User: The target is acyl carrier protein from Campylobacter: MQEITEILQSVRGDIDFTNATNLVSDGIITSFDILQIVMKLEEEFDIEIEPQYIEPENFNSAKAIKEMIEKLKNAN

The starting antibody Fv, numbered sequentially along each chain (H: heavy, L: light; target residues unprefixed), is: VH: QVQLVQSGAEVKKPGASVKVSCKAFGYTFTDHLMHWVRQAPGQGLEWVGWILPESGRTNYAQKFQGRVTMTRDTSISTAYMELSRLRSDDTAVYYCARMSNRYDPFDIWGQGTMVTVSS VL: DIQMTQSPSSVSASVGDRVTIACRASESIGNRLNWYQQRPGKAPQLLIYAASNLESGVPSRFSGSGSGTDFTLTINSLQPEDFATYYCQQNEYLKATFGGGTKLEIK

Co-folded model of the target and the binder:
Amino acid sequence: MQEITEILQSVRGDIDFTNATNLVSDGIITSFDILQIVMKLEEEFDIEIEPQYIEPENFNSAKAIKEMIEKLKNAN
Amino acid sequence: QVQLVQSGAEVKKPGASVKVSCKAFGYTFTDHLMHWVRQAPGQGLEWVGWILPESGRTNYAQKFQGRVTMTRDTSISTAYMELSRLRSDDTAVYYCARMSNRYDPFDIWGQGTMVTVSS
Amino acid sequence: DIQMTQSPSSVSASVGDRVTIACRASESIGNRLNWYQQRPGKAPQLLIYAASNLESGVPSRFSGSGSGTDFTLTINSLQPEDFATYYCQQNEYLKATFGGGTKLEIK
Repeated sequence: MQEITEILQSVRGDIDFTNATNLVSDGIITSFDILQIVMKLEEEFDIEIEPQYIEPENFNSAKAIKEMIEKLKNAN
Repeated sequence: QVQLVQSGAEVKKPGASVKVSCKAFGYTFTDHLMHWVRQAPGQGLEWVGWILPESGRTNYAQKFQGRVTMTRDTSISTAYMELSRLRSDDTAVYYCARMSNRYDPFDIWGQGTMVTVSS
Repeated sequence: DIQMTQSPSSVSASVGDRVTIACRASESIGNRLNWYQQRPGKAPQLLIYAASNLESGVPSRFSGSGSGTDFTLTINSLQPEDFATYYCQQNEYLKATFGGGTKLEIK
């Protein structure tokens, strides 16, 4: 959780991600932010995030991102 | 002052490839996705794909998967789209378009490049 | 993929008329709907982003409304330079799709 929050803040340092929700659904982060986040997550966790996972369900909160990462790590 | 300038018109035979360039001016090339959109004569707009200039990461519409390659050269702020195994129904104007980071519209468009595929 | 259905496909109107163009998304896209104008022989130009926000330099006679699946572009007091084709567009998950276009002809 802490690593994920650090990655999010490296892309958007103006946002407190601890309890933020609806990041994508409410337009709080942009599609460009999401791509930057994806690339940093792939590098940090040595995973591949295919385009099908780039959706609000997976990116609306730090918790949702963590759950997506755990699923991707376990599928390998 | 922000603008996208594309390469000139191309005439190709079926089976050939074409590579269209799109040079960016007046903004930081690596801060925005570059999309490609085509329009066949008398038809609507059809999305081809995008490239993220910072990394070279791409995503293509299913229709073009396996035939399109998008690249860039960040040193000259230029994006490229190459379409292979051309056929007559690839005849279209090909546009590059910058994506705005506010709600993801295409806010700046190139002038278009006509690609004509004929025998 | 999200399909965009645009109606009508064409419309004829006179200078000074009010024109309304509809766009329907196959699933909810919130307010994230964009409108473009394309004059004959020219590249498209952004008119409206996020359903109702006018792009800089766009005349105030243009307005947009809607949310969810149903969206409308309105041109109040049609001018001769408004002869063009209009496209709606969504870009959810960075997979853009356009409506089929509405050709506006000036009588």

Model: All structures and binding outcomes here are predictions, with no measurements behind them.

User: What does the first step, H:N101D with H:D104K, do?

Model: The variant is predicted to bind much more weakly. Originally H:N101 rests against F32 and H:D104 hydrogen-bonds to S31; afterwards, the antibody cannot be placed reliably. Losing that hydrogen-bond acceptor may matter, but neither substitution is isolated. The start remains the current lead.

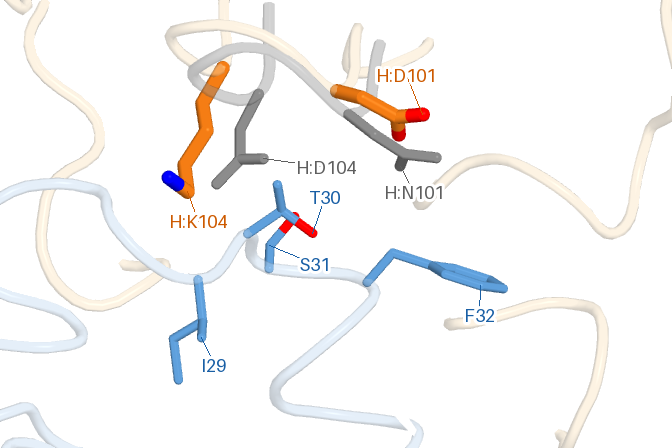
H:N101D and H:D104K near S31 and F32, with old side chains gray, new ones orange and target residues blue. Dashes in these pictures mark polar contacts in a single prediction; the discussion ignores those that don't recur across predictions.

User: What about H:L33F with H:E54K?

Model: This pair underperforms in silico. H:L33 touches L35, whereas the bulkier phenylalanine meets S31. Lysine gives up the glutamate's hydrogen bond to Q36, only grazing it and F32, and H:L52 loses M39.

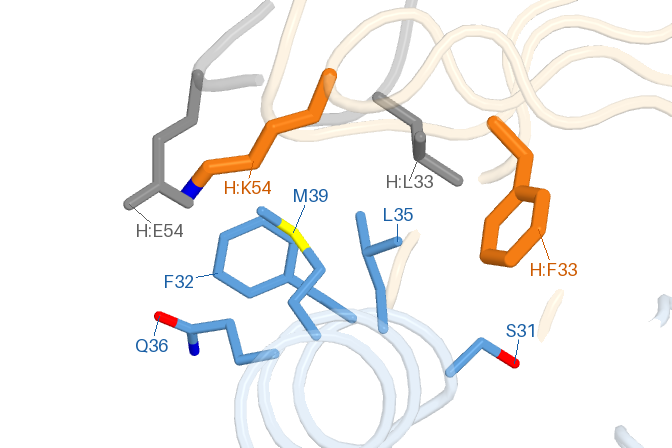
H:L33F and H:E54K beside target S31, L35 and Q36.

User: And H:L52S with H:E54F?

Model: Predicted binding is far worse, with no dependable pose. Serine probably cannot replace leucine's nonpolar contact with F32 and M39, and phenylalanine's side chain cannot hydrogen-bond to Q36 as glutamate does.

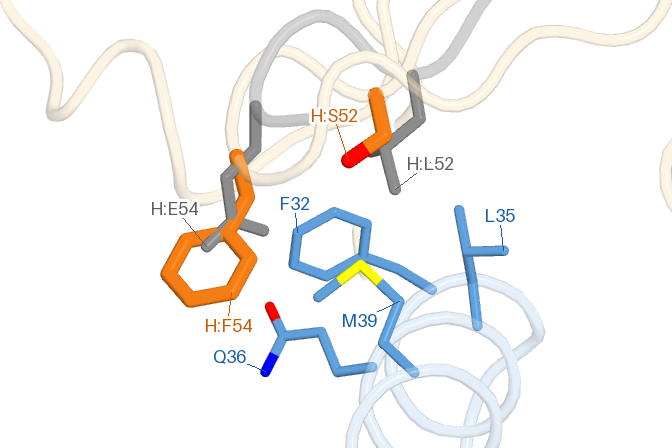
H:L52S and H:E54F with target F32, Q36 and M39.

User: How do H:M99L and L:N91F fare?

Model: They give a better predicted binder, which becomes the current lead. L:N91 has no stable target contact, but the new ring lies against S31, plausibly filling spare space. H:L99, like the methionine, only brushes S31 and F32. Meanwhile L:L94 gains I54, and H:R57 trades its hydrogen bond to the I49 backbone for contact with M39. Either substitution could be responsible.

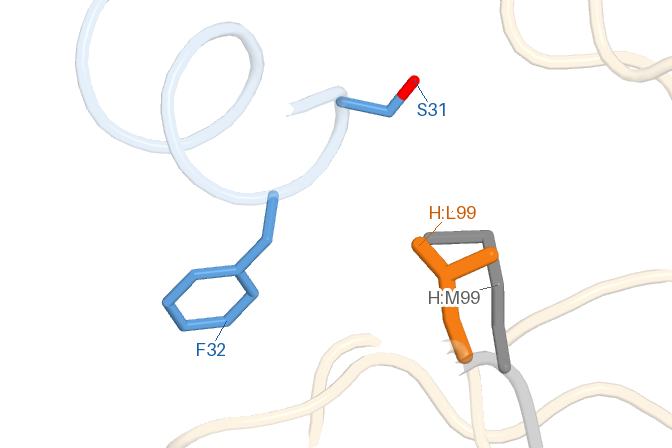
H:M99L beside target S31 and F32.

User: What follows from H:D31L with L:R32S?

Model: The design is predicted to bind more weakly than the current lead. Both residues at H:31 skim F32, while serine loses the arginine's faint contact with S25 and P56. Such small changes leave the result largely unexplained.

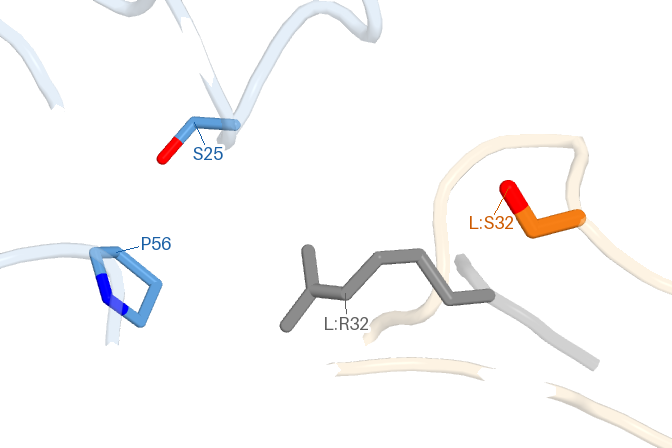
L:R32S near target S25 and P56.

User: And H:R102S with L:L94K?

Model: That is a much poorer predicted binder. Neither residue at H:102 steadily touches the target. L:L94 sits against I54, whereas lysine only grazes P51, Q52 and I54, although L:Y93 gains I54. A charge may be unwelcome beside this nonpolar side chain.

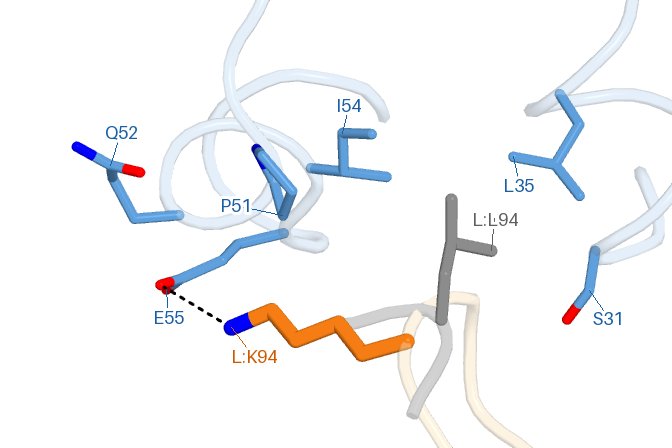
L:L94K among target P51, Q52 and I54.

User: What about H:D104S with L:Y93L?

Model: It underperforms badly in silico. H:D104 contacts T30 and hydrogen-bonds to the backbone and side chain of S31; serine hardly reaches either residue. Leucine broadens the tyrosine's E55 contact to include V24, I34, I54 and P56. L:R32 gains a hydrogen bond to the S25 backbone, while H:R57 loses M39. The added packing apparently cannot compensate for the lost S31 bonds.

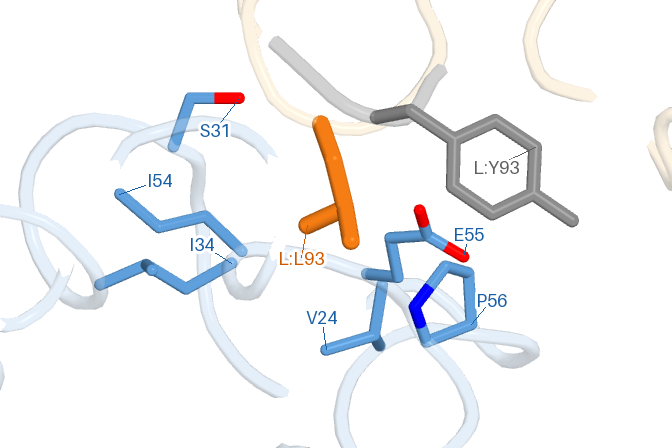
L:Y93L near target V24, I34 and E55, with the old binder overlaid on the new pose.

User: How about H:L52R with L:Y93G?

Model: Binding is predicted to be far weaker, and no trustworthy pose emerges. Arginine puts a charge where leucine meets F32, L35 and M39, while glycine removes the ring touching E55 and may loosen the loop. Either could hurt.

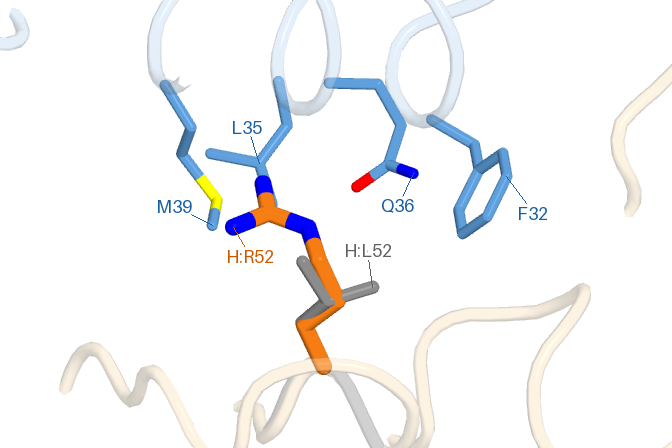
H:L52R overlaid on the earlier pose, beside target F32, L35 and M39.

User: What do H:E54Q and L:Y93S do?

Model: This variant is predicted to bind more tightly and becomes the current lead. Glutamine keeps the Q36 hydrogen bond while shedding a negative charge, which may suit this acidic target. Serine replaces tyrosine's E55 contact with a hydrogen bond to the I54 backbone. L:R32 also bonds to the S25 backbone, and H:R57 leaves M39 to regain its I49 bond. The substitutions' contributions cannot be separated.

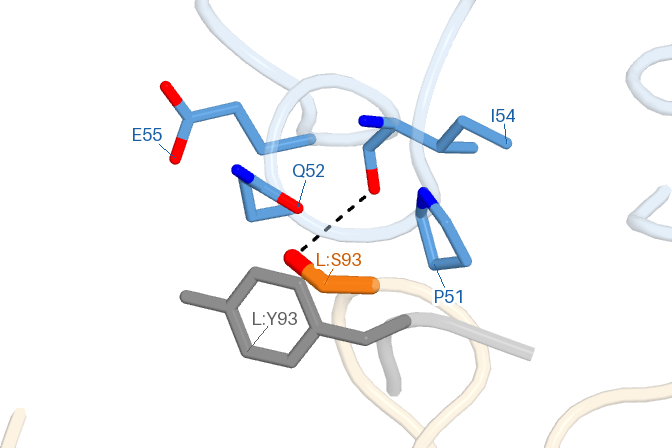
L:Y93S beside target I54 and E55.

User: And H:S55M with H:R57K?

Model: Together they make a poorer predicted binder. Methionine settles against M39, which serine only brushes. Lysine keeps the salt bridge to E42 and touches L35, but loses the I49 backbone bond. Arginine's branched, charged tip seems better able to hold both partners.

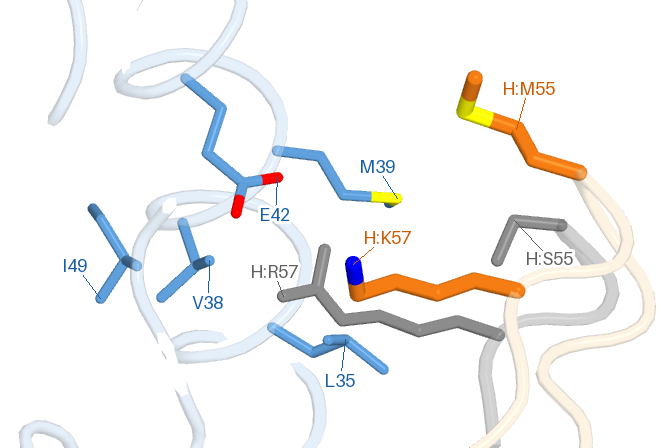
H:S55M and H:R57K with target M39, E42 and I49.

User: What happens with H:L33I and H:S55A?

Model: The pair outperforms the current lead in silico and is carried forward. Isoleucine, branching nearer the backbone, keeps leucine's L35 contact and adds S31 and F32. Alanine meets M39 more fully than serine, and L:E92 gains P56. A closer fit to this largely nonpolar helix face is a plausible explanation.

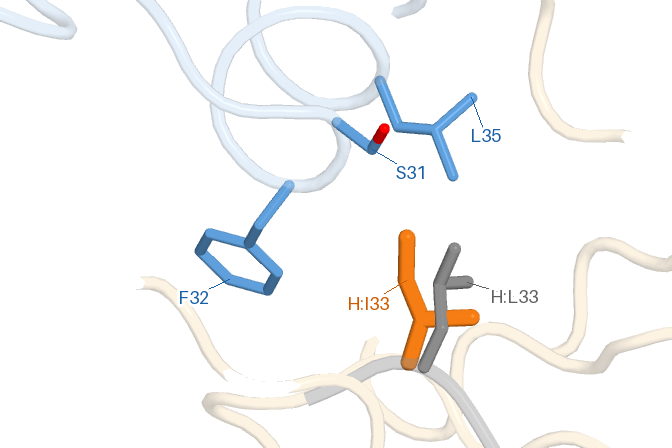
H:L33I against target S31, F32 and L35.

User: How does a step with H:Q54E and H:R57K compare?

Model: It is predicted to bind worse. The Q36 hydrogen bond and E42 salt bridge survive, but lysine again misses the I49 backbone, and H:A55 loses M39. This fits a preference for arginine, though the restored negative charge may contribute.

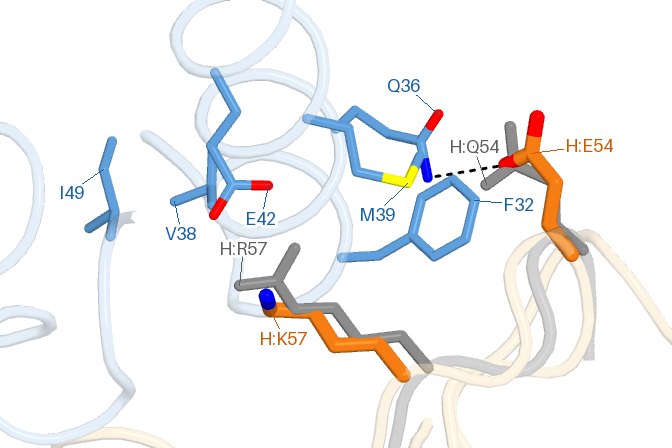
H:Q54E and H:R57K near target Q36, E42 and I49.

User: And H:R57V with H:D104L?

Model: The result is a far poorer predicted binder, with no reliable placement. These nonpolar side chains cannot reproduce arginine's bonds to E42 and I49 or aspartate's to S31, so two polar anchors probably disappear together.

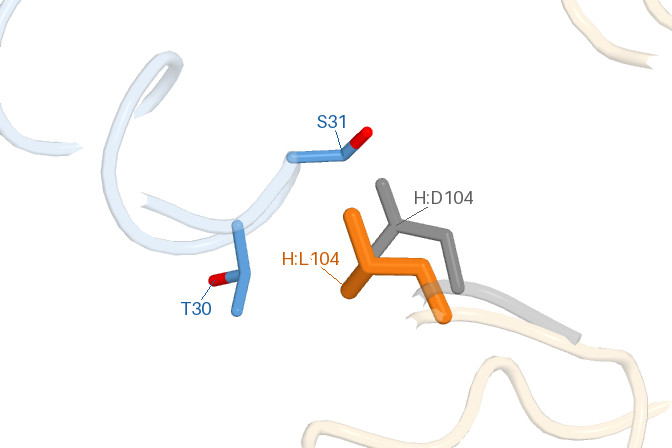
H:D104L superimposed on the earlier pose, near target T30 and S31.

User: What about H:L52D with L:L94V?

Model: Predicted binding is much weaker. Aspartate retains L35 but loses F32 and M39, suggesting that charge suits this greasy patch poorly. The shorter valine keeps I54 but loses S31 and L35. The hydrogen bonds from H:Q54 and L:S93 also vanish, as does the contact between H:A55 and M39.

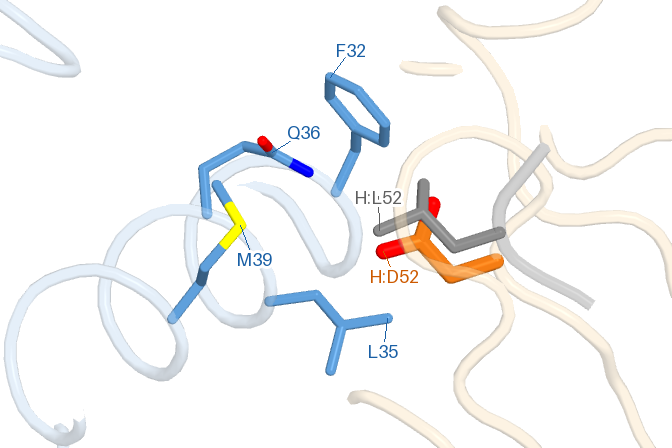
H:L52D facing target F32, L35 and M39.

User: How do H:H32N and L:L94P fare?

Model: The variant is predicted to bind about equally well, so the current lead stays. Asparagine, like histidine, skims F32. Proline loses leucine's L35 contact and only grazes S31 and I54; L:E92 loses P56, and L:S93 its I54 bond. H:N101 gains F32, but the contacts do not clearly explain why the losses are tolerated.

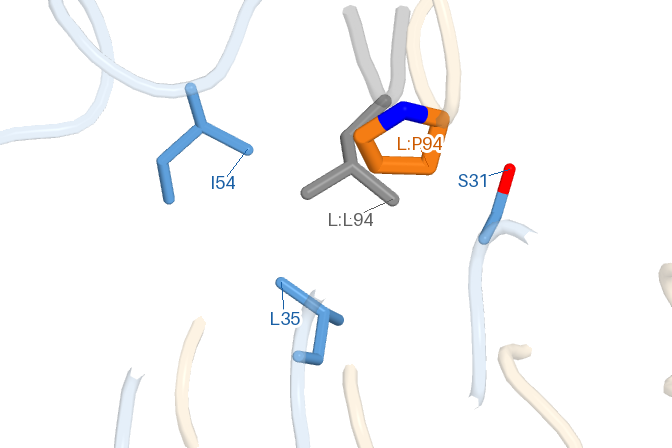
L:L94P near target S31, L35 and I54.

User: And H:A55I with H:D104H?

Model: This pair underperforms severely in silico, leaving the pose uncertain. Isoleucine may fit awkwardly where alanine meets M39, and histidine probably cannot reproduce aspartate's hydrogen bonds to S31.

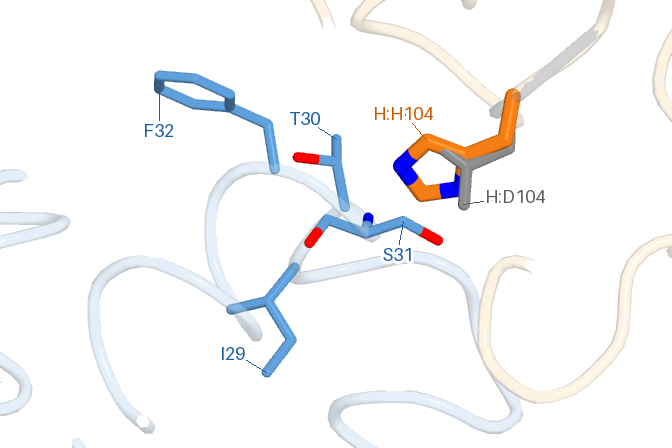
H:D104H overlaid on the earlier pose, beside target T30, S31 and F32.

User: Which design ranks best overall?

Model: The one carrying H:L33I, H:E54Q, H:S55A, H:M99L, L:N91F and L:Y93S is predicted to bind far better than the start, with a confidently modelled interface: VH: QVQLVQSGAEVKKPGASVKVSCKAFGYTFTDHIMHWVRQAPGQGLEWVGWILPQAGRTNYAQKFQGRVTMTRDTSISTAYMELSRLRSDDTAVYYCARLSNRYDPFDIWGQGTMVTVSS VL: DIQMTQSPSSVSASVGDRVTIACRASESIGNRLNWYQQRPGKAPQLLIYAASNLESGVPSRFSGSGSGTDFTLTINSLQPEDFATYYCQQFESLKATFGGGTKLEIK

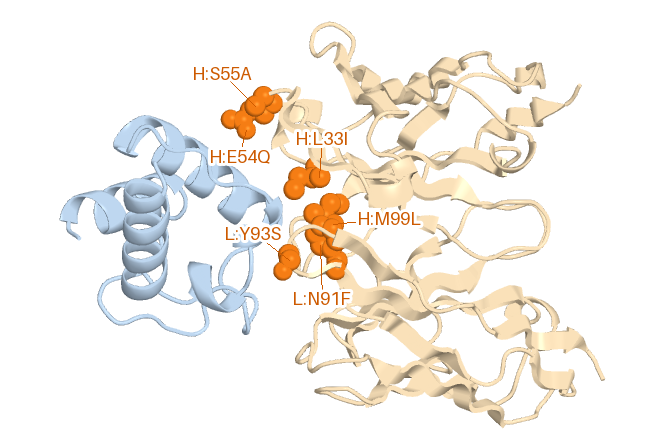
The whole final complex, with target pale blue, binder pale orange and side chains that differ from the start as orange spheres.

User: What does this target want from a binder?

Model: The predictions favor nonpolar side chains over the helical patch of F32, L35 and M39, supplied by H:I33, H:W50, H:L52 and the small H:A55. Around it, they favor well-placed polar partners: H:D104 for S31, neutral H:Q54 for Q36, H:R57 for both E42 and the I49 backbone, and L:S93 for the I54 backbone. L:F91 adds a ring against S31, and L:L94 bridges S31, L35 and I54, although proline is tolerated there in one pairing.

Because substitutions come in pairs, each preference is an inference. The most consistent warnings are against replacing H:D104 or making H:L52 polar or charged, since every such variant is predicted to bind far worse. Lysine at H:54, H:57 or L:94 also appears only in poorer predicted binders.